# Nanobody mutations at a helix and strand of a Bacillus acetyltransferase

An isoleucine on a helix of the target, a putative acetyltransferase from Bacillus, lay at the centre of the site. The starting nanobody surrounded it with side chains from CDR1, CDR3 and the framework, while the CDR3 backbone paired with a neighbouring target strand.

Target sequence: MVLLETNRLLLKTIDIPLLDAASKQDHQAMKNLGYETNGEWPNPDFFEAIPYFREKIVENNGTKGFDSWIILKKDNHEIVGGTGFLGDPDTNGMIEIGFATNKSHRRKGYCVEAAQKLITWALSPRCS

Starting nanobody: EVQLVESGGGLVQPGGSLRLSCAASGYTSSIAFMGWYRQAPGKGREFVAAIDSNGIIEYADSVKGRFTISRDNSKNTVYLQMNSLRAEDTAVYYCAALVSGKFYRLYWGQGTQVTVSS

Computed backbone of the complex, before any changes:
Amino acid sequence: MVLLETNRLLLKTIDIPLLDAASKQDHQAMKNLGYETNGEWPNPDFFEAIPYFREKIVENNGTKGFDSWIILKKDNHEIVGGTGFLGDPDTNGMIEIGFATNKSHRRKGYCVEAAQKLITWALSPRCS
Amino acid sequence: EVQLVESGGGLVQPGGSLRLSCAASGYTSSIAFMGWYRQAPGKGREFVAAIDSNGIIEYADSVKGRFTISRDNSKNTVYLQMNSLRAEDTAVYYCAALVSGKFYRLYWGQGTQVTVSS
């Protein structure tokens, strides 16, 4: 599990148990994993991408961080949304990032704040 | 197609200054942030400084107090004022822009060489 911090956010890699609970929209299972969804997560854009992220984790024998992340507010752990890498960012030097911000948290700059941190992480040496 | 045009690199003595600029064009949607990364020989590309669409600025710890990022009023050109340059600042400096859309895509300039040598 990788954890990143910004001024306002925590970004955590999403593992198979959480992805599977999200794919079933099983909010109690997600709560038992420590995530209070408040009926907002997974939002439709993230939900559509779950099979892709699950396949990436299986192919890599675990989360390596070039898959999906949950975004939480640092101060109260409210779920802002999810994000993830589209494609392999280190093959062609290209980085594409999808964002699925929950409706109640849109237009607060969270997407950009998270993206900036993820790009810095993706370009860093892996031993840091 | 998105293009980033960099300028301002060069050779400078330790303690000297340089000012880099980067102009973005060809985007059809908003620029979420612009900034600078650098790559020294044999090392990975590392973050230097960025400014987002709301004006929030972030610096790498290694450059805080010496480098200043700014942008023009159109928000499509960013500058990096580099003061008190040291040998360890020697690198190719790349402008980066994250452009919004259906997917956020990161674009890079071609890089400009900064060499700090006595």

All structures and outcomes described here were predicted by computation and remain unverified by experiment. Residues are numbered sequentially along each chain, without an antibody numbering scheme. Each step mutated the reference, meaning the best binder up to that point.

## Step 1: A32I and Y104L

Binder Ala32, in CDR1, grazed target Val112. Binder Tyr104, in CDR3, formed a backbone hydrogen bond with target Ile97 and lay against Phe99 and Cys111. With isoleucine and leucine in their respective places, the design underperformed in silico. No reliable pose emerged, so neither mutation could be singled out.

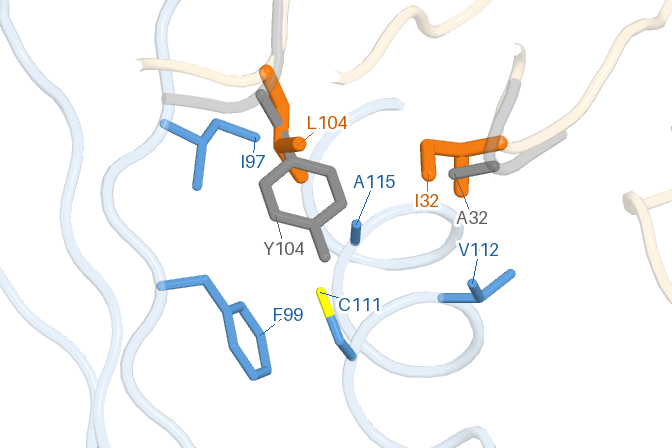
Y104L and A32I, with old side chains in gray and new ones in orange, beside target Ile97, Phe99, Cys111 and Val112 in blue. Here and below, any dashes link polar atoms that lie close in one sampled model; the text goes by what most predictions agree on, which may be fewer bonds.

## Step 2: F33S and E58Q

F33S removed a CDR1 ring that rested on target Gln116 and Ile119, and E58Q neutralized a CDR2 glutamate that brushed Gln116. The modelled interface was essentially unchanged in quality, and the reference was kept. The serine only skimmed target Val112 and Gln116, and the glutamine remained marginal. The ring seemed dispensable in this background, unless E58Q offset its loss.

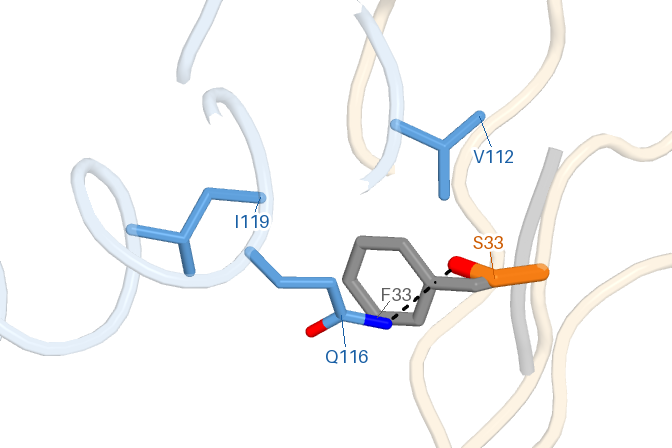
F33S beside target Val112, Gln116 and Ile119.

## Step 3: F103I and Y104I

Isoleucine replaced both binder Phe103, which touched target Leu86, and binder Tyr104, which engaged target Ile97, Phe99 and Cys111. This variant underperformed in silico and could not be placed with confidence. Removing adjacent aromatic residues may have unsettled CDR3.

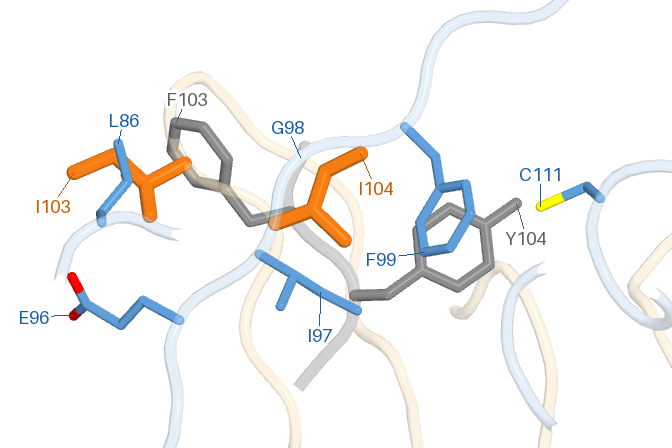
Y104I and F103I near target Leu86, Ile97, Phe99 and Cys111.

## Step 4: I56Y and L106V

Binder Ile56, in CDR2, had no stable contact and became tyrosine. Binder Leu106, which paired with the backbone of target Ile95 and packed against Ile95 and Ile119, became valine. The modelled interface improved, and both mutations entered the reference.

The tyrosine reached the target loop at Lys108 and Gly109, while the valine preserved the leucine's contacts. Binder Tyr37 gained a hydrogen bond to the backbone of target Gln116, and binder Phe33 moved from that residue to Ala115. The added loop contact plausibly helped, although the mutations were not separated.

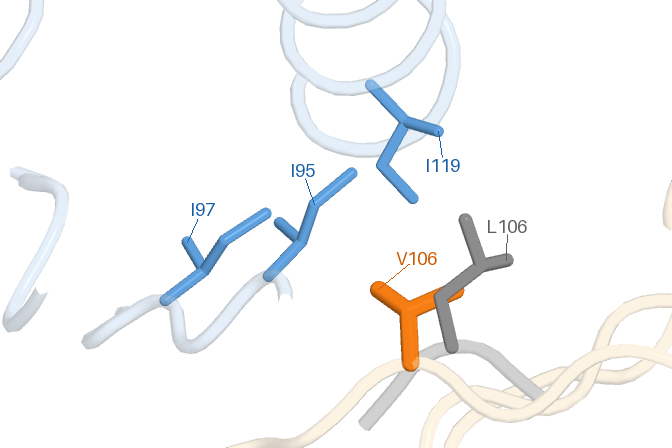
L106V beside target Ile95, Ile97 and Ile119.

## Step 5: N54Y and V106R

N54Y replaced a CDR2 asparagine hydrogen-bonded to target Arg107, and V106R replaced the valine lying against target Ile95 and Ile119. The result fell far below the reference in silico, with no dependable pose. Burying a charge between isoleucines is likely to be costly, but the lost hydrogen bond could also have mattered.

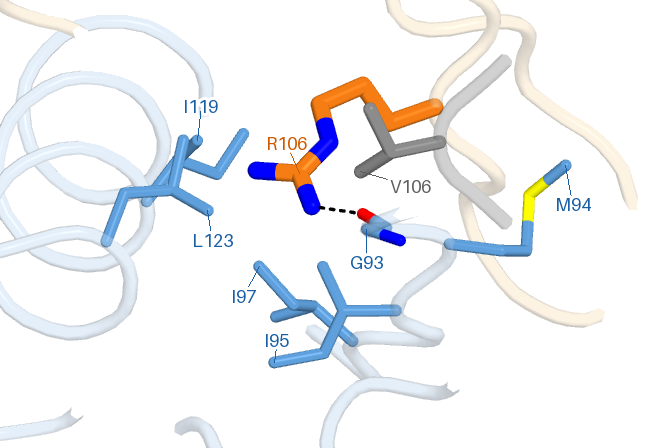
V106R among target Ile95, Ile97, Ile119 and Leu123.

## Step 6: F33M and Y104I

Binder Phe33, by then covering target Val112, Ala115 and Ile119, became methionine, and binder Tyr104, on target Ile97 and Phe99, became isoleucine. The modelled interface deteriorated. The isoleucine kept the tyrosine's contacts and added target Cys111, but the methionine retained only Val112, and binder Tyr37 lost its hydrogen bond. Thinner coverage of the helix may have contributed.

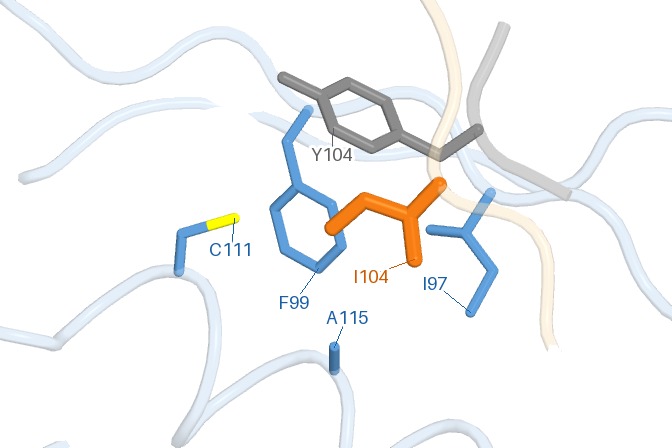
Y104I with target Ile97, Phe99, Cys111 and Ala115.

## Step 7: D52I and V106M

These mutations altered the CDR2 aspartate resting on target Val112 and the CDR3 valine on target Ile95 and Ile119. Together they underperformed in silico. The isoleucine still met Val112, but the pose shifted, and the methionine held Ile119 while losing its packing and backbone bond with Ile95. The longer side chain may have pushed the paired strands apart.

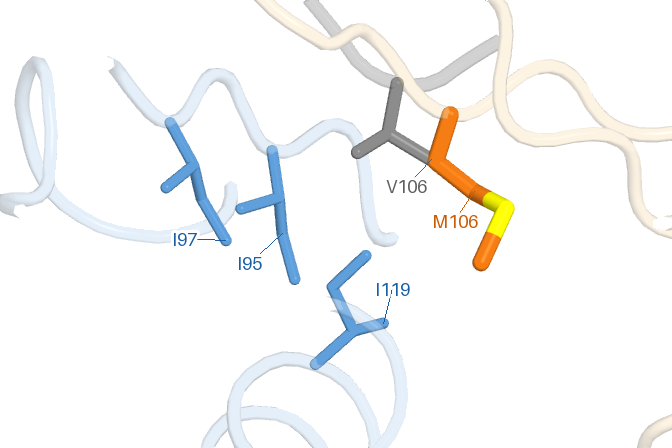
V106M near target Ile95, Ile97 and Ile119.

## Step 8: Y104I

Binder Tyr104, bonded to the backbone of target Ile97 and lying against Phe99, was changed to isoleucine alone. The mutant underperformed in silico. Both contacts survived, but binder Phe33 lost target Ile119, and binder Val106 no longer packed against target Ile95. The tyrosine may therefore have helped seat other binder residues.

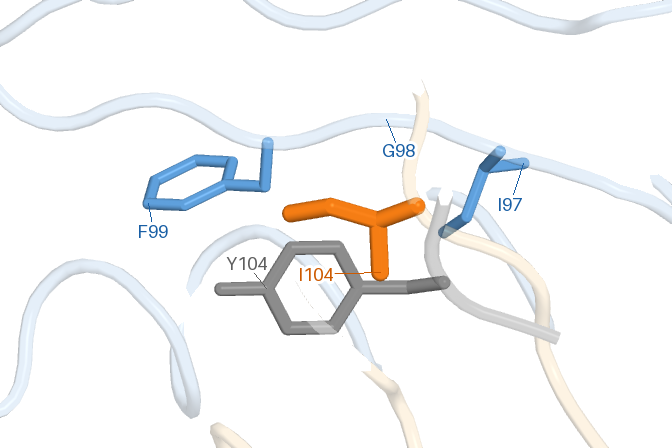
Y104I alongside target Ile97, Gly98 and Phe99.

## Step 9: R105D and V106L

Binder Arg105, in CDR3, lay over target Met94 and formed a salt bridge with Glu96. It became aspartate, while binder Val106, on target Ile95 and Ile119, reverted to leucine. In silico the design roughly matched the reference, which was retained.

The aspartate placed a negative charge near that of Glu96, and the leucine kept the valine's contacts. Binder Glu58 and Tyr107 newly met target Glu113 and Met94, respectively. The salt bridge appeared inessential, though these gains may have masked a cost.

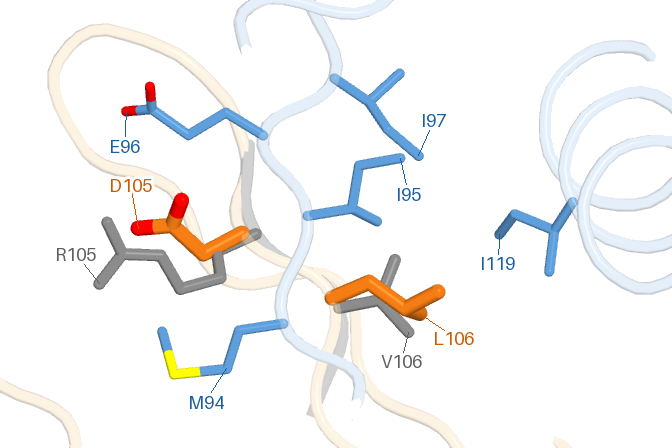
V106L and R105D with target Met94, Ile95, Glu96 and Ile119.

## Step 10: F103V

The CDR3 phenylalanine touching target Leu86 was reduced to valine. This design outperformed the reference in silico and replaced it. The valine kept Leu86 and also met target Glu96. A compact, beta-branched residue may have suited this strand-like stretch of the binder.

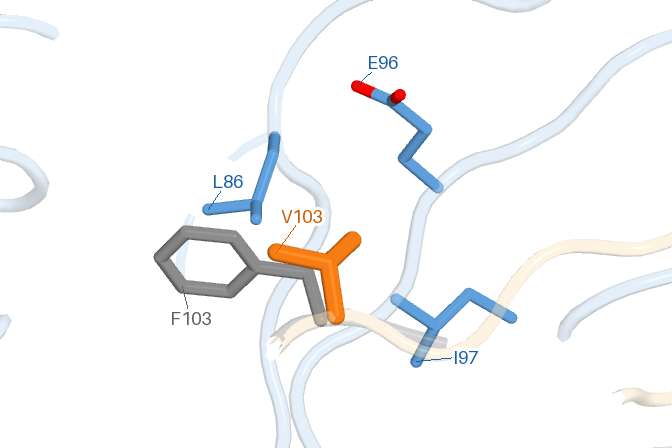
F103V beside target Leu86, Glu96 and Ile97.

## Step 11: L98F and R105V

Binder Leu98, in CDR3, made only glancing contact with target Cys111 and Ala115 and became phenylalanine. Binder Arg105, on target Met94 and salt-bridged to Glu96, became valine. The modelled interface improved, and the pair was carried forward.

The ring reached target Ile97, Phe99, Cys111, Ala115 and Ile119, whereas the valine kept only Met94. Filling the hydrophobic groove between strand and helix probably outweighed any cost of losing the salt bridge.

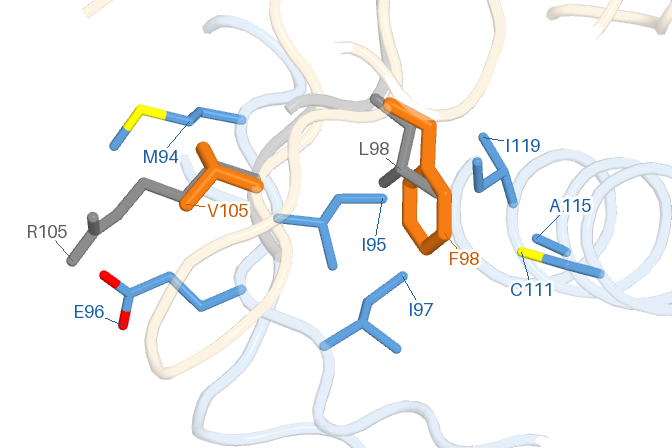
L98F and R105V with target Met94, Glu96, Ile97, Cys111, Ala115 and Ile119.

## Step 12: F98L

Binder Phe98, spanning the target's strand and helix, was returned to leucine with nothing else changed. The modelled interface deteriorated sharply. The leucine scarcely reached target Ala115. This reversal isolated the ring's contribution and suggested that its bulk was needed to fill the groove.

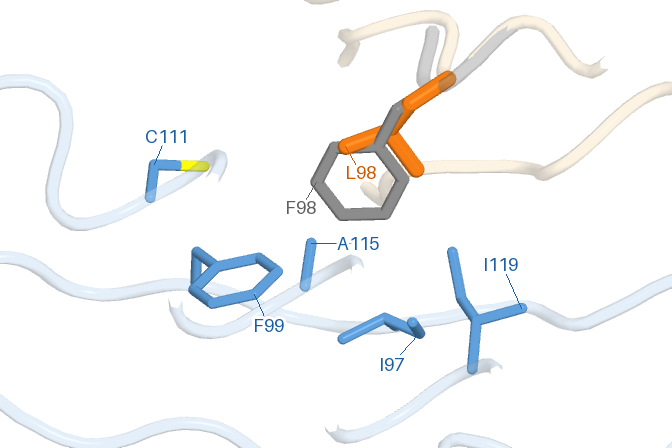
F98L among target Ile97, Phe99, Cys111, Ala115 and Ile119.

## Step 13: Y56I and E58H

In CDR2, Y56I removed the ring on target Gly109, and E58H replaced a glutamate pressed against the like-charged target Glu113. The variant underperformed by a wide margin in silico. The histidine met target Val112 and Glu113, but the isoleucine found no lasting partner. Losing the loop contact may have outweighed any relief of charge repulsion.

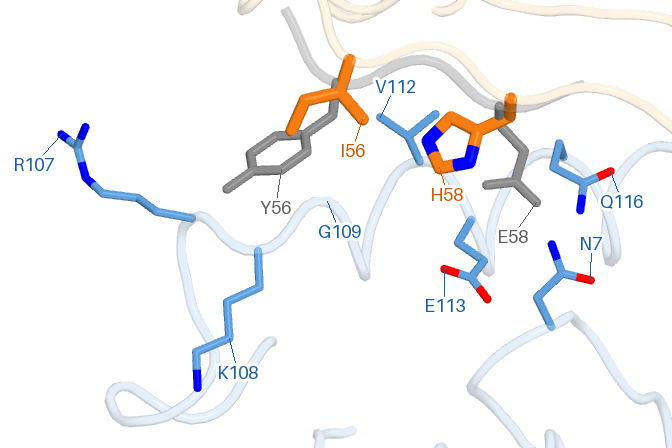
E58H and Y56I near target Lys108, Gly109, Val112 and Glu113.

## Step 14: A50M

Binder Ala50, a CDR2 residue in faint contact with target Val112, was enlarged to methionine. A large deterioration of the modelled interface followed. The methionine packed against target Val112 and Gln116, but binder Phe98 lost target Ile97, Phe99 and Cys111. Extra bulk over the helix apparently lifted the ring from its groove.

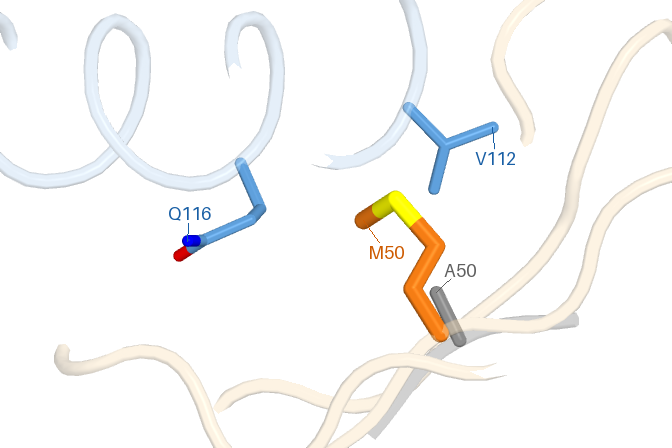
A50M beside target Val112 and Gln116.

## Step 15: Y104F

This mutation removed only the hydroxyl of binder Tyr104, the residue paired with target Ile97 and resting on Phe99. The design underperformed greatly in silico. Phenylalanine preserved both contacts, although binder Phe98 lost target Phe99 and binder Glu58 lost target Glu113. The hydroxyl seemed important, but no contact of its own explained why.

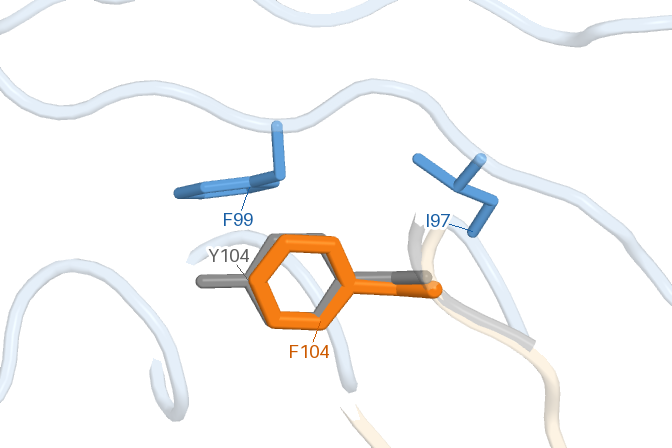
Y104F with target Ile97 and Phe99.

## Step 16: Y104W and V105F

Larger aromatic residues replaced binder Tyr104, on target Ile97 and Phe99, and binder Val105, on target Met94. The modelled interface deteriorated markedly. The tryptophan added packing with target Ile97 and Cys111, and the phenylalanine with Glu96. However, binder Phe98 lost target Cys111 and binder Trp108 lost its packing against target Gly93, suggesting that the new rings crowded their neighbours.

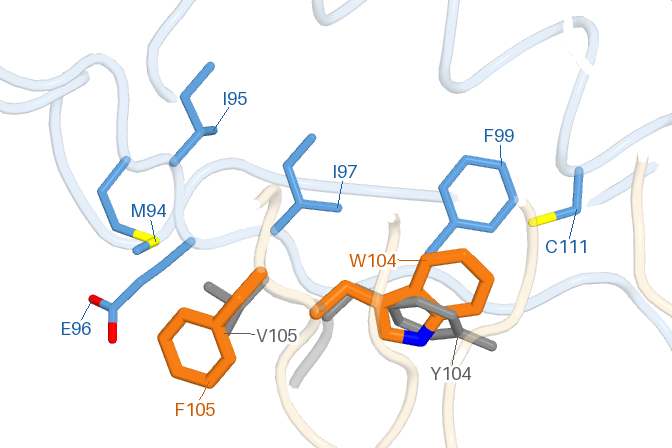
Y104W and V105F near target Met94, Glu96, Ile97, Phe99 and Cys111.

## Step 17: E58H and V106I

Binder Glu58, against target Glu113, became histidine, and binder Val106, bonded to target Ile95 and touching Ile119, became isoleucine. The combination underperformed in silico. The histidine added target Val112, and the isoleucine added packing with Met94 and Ile95, but binder Phe98 parted from target Phe99. Either mutation could have disturbed the fit in the groove.

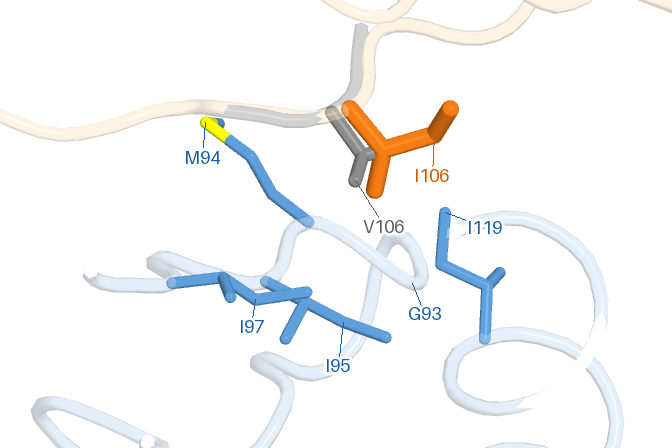
V106I beside target Met94, Ile95, Ile97 and Ile119.

## Step 18: F33Y and F98M

F33Y added a hydroxyl to the ring on target Val112 and Ala115, and F98M replaced the ring lodged between the target's strand and helix. In silico, the design underperformed severely. The tyrosine gained target Ile119, but the methionine kept only Ala115. As with F98L, the vacated groove was the likely cause, although F33Y was not tested alone.

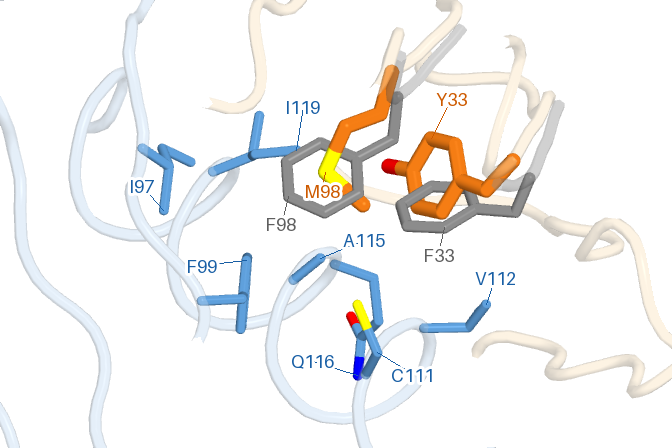
F33Y and F98M among target Ile97, Phe99, Cys111, Val112, Ala115 and Ile119.

## Final design: I56Y, L98F, F103V, R105V and L106V

The reference established in step 11 was the best design overall. It far outperformed the starting nanobody in silico, and its interface was predicted with moderate confidence.

Final nanobody: EVQLVESGGGLVQPGGSLRLSCAASGYTSSIAFMGWYRQAPGKGREFVAAIDSNGYIEYADSVKGRFTISRDNSKNTVYLQMNSLRAEDTAVYYCAAFVSGKVYVVYWGQGTQVTVSS

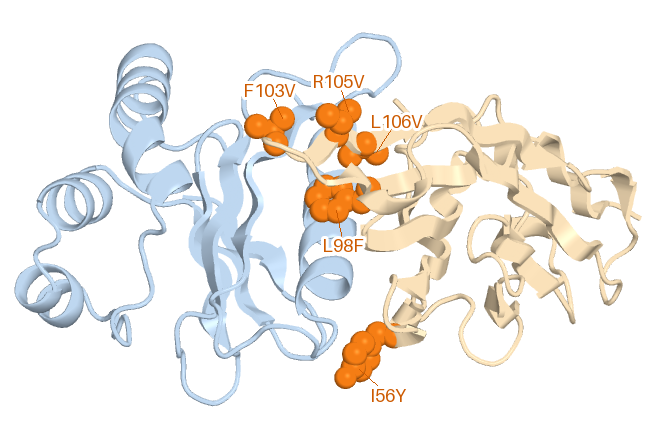
The final complex, with the target in pale blue, the binder in pale orange and side chains that differ from the start as orange spheres.

The predictions favored a binder whose CDR3 backbone paired with target Ile95 and Ile97 and whose Phe98 filled the groove between that strand and the helix. Along the binder strand, they favored tyrosine at 104 over every alternative tried, and valine at 103. Valines also served at 105 and 106, though neither was tested alone, and a salt bridge to target Glu96 appeared unnecessary. Binder Phe33, Tyr37, Phe47 and Trp108 covered the helix with aromatic side chains, while Tyr56 extended the interface to the preceding target loop.

The predictions disfavored leucine at binder position 98 and methionine at 50. Less certainly, because other mutations accompanied them, they also disfavored methionine at 98, isoleucine at 56, and arginine or methionine at 106. Larger side chains often gained local contacts yet underperformed when binder Phe98 lost part of its hold on the groove.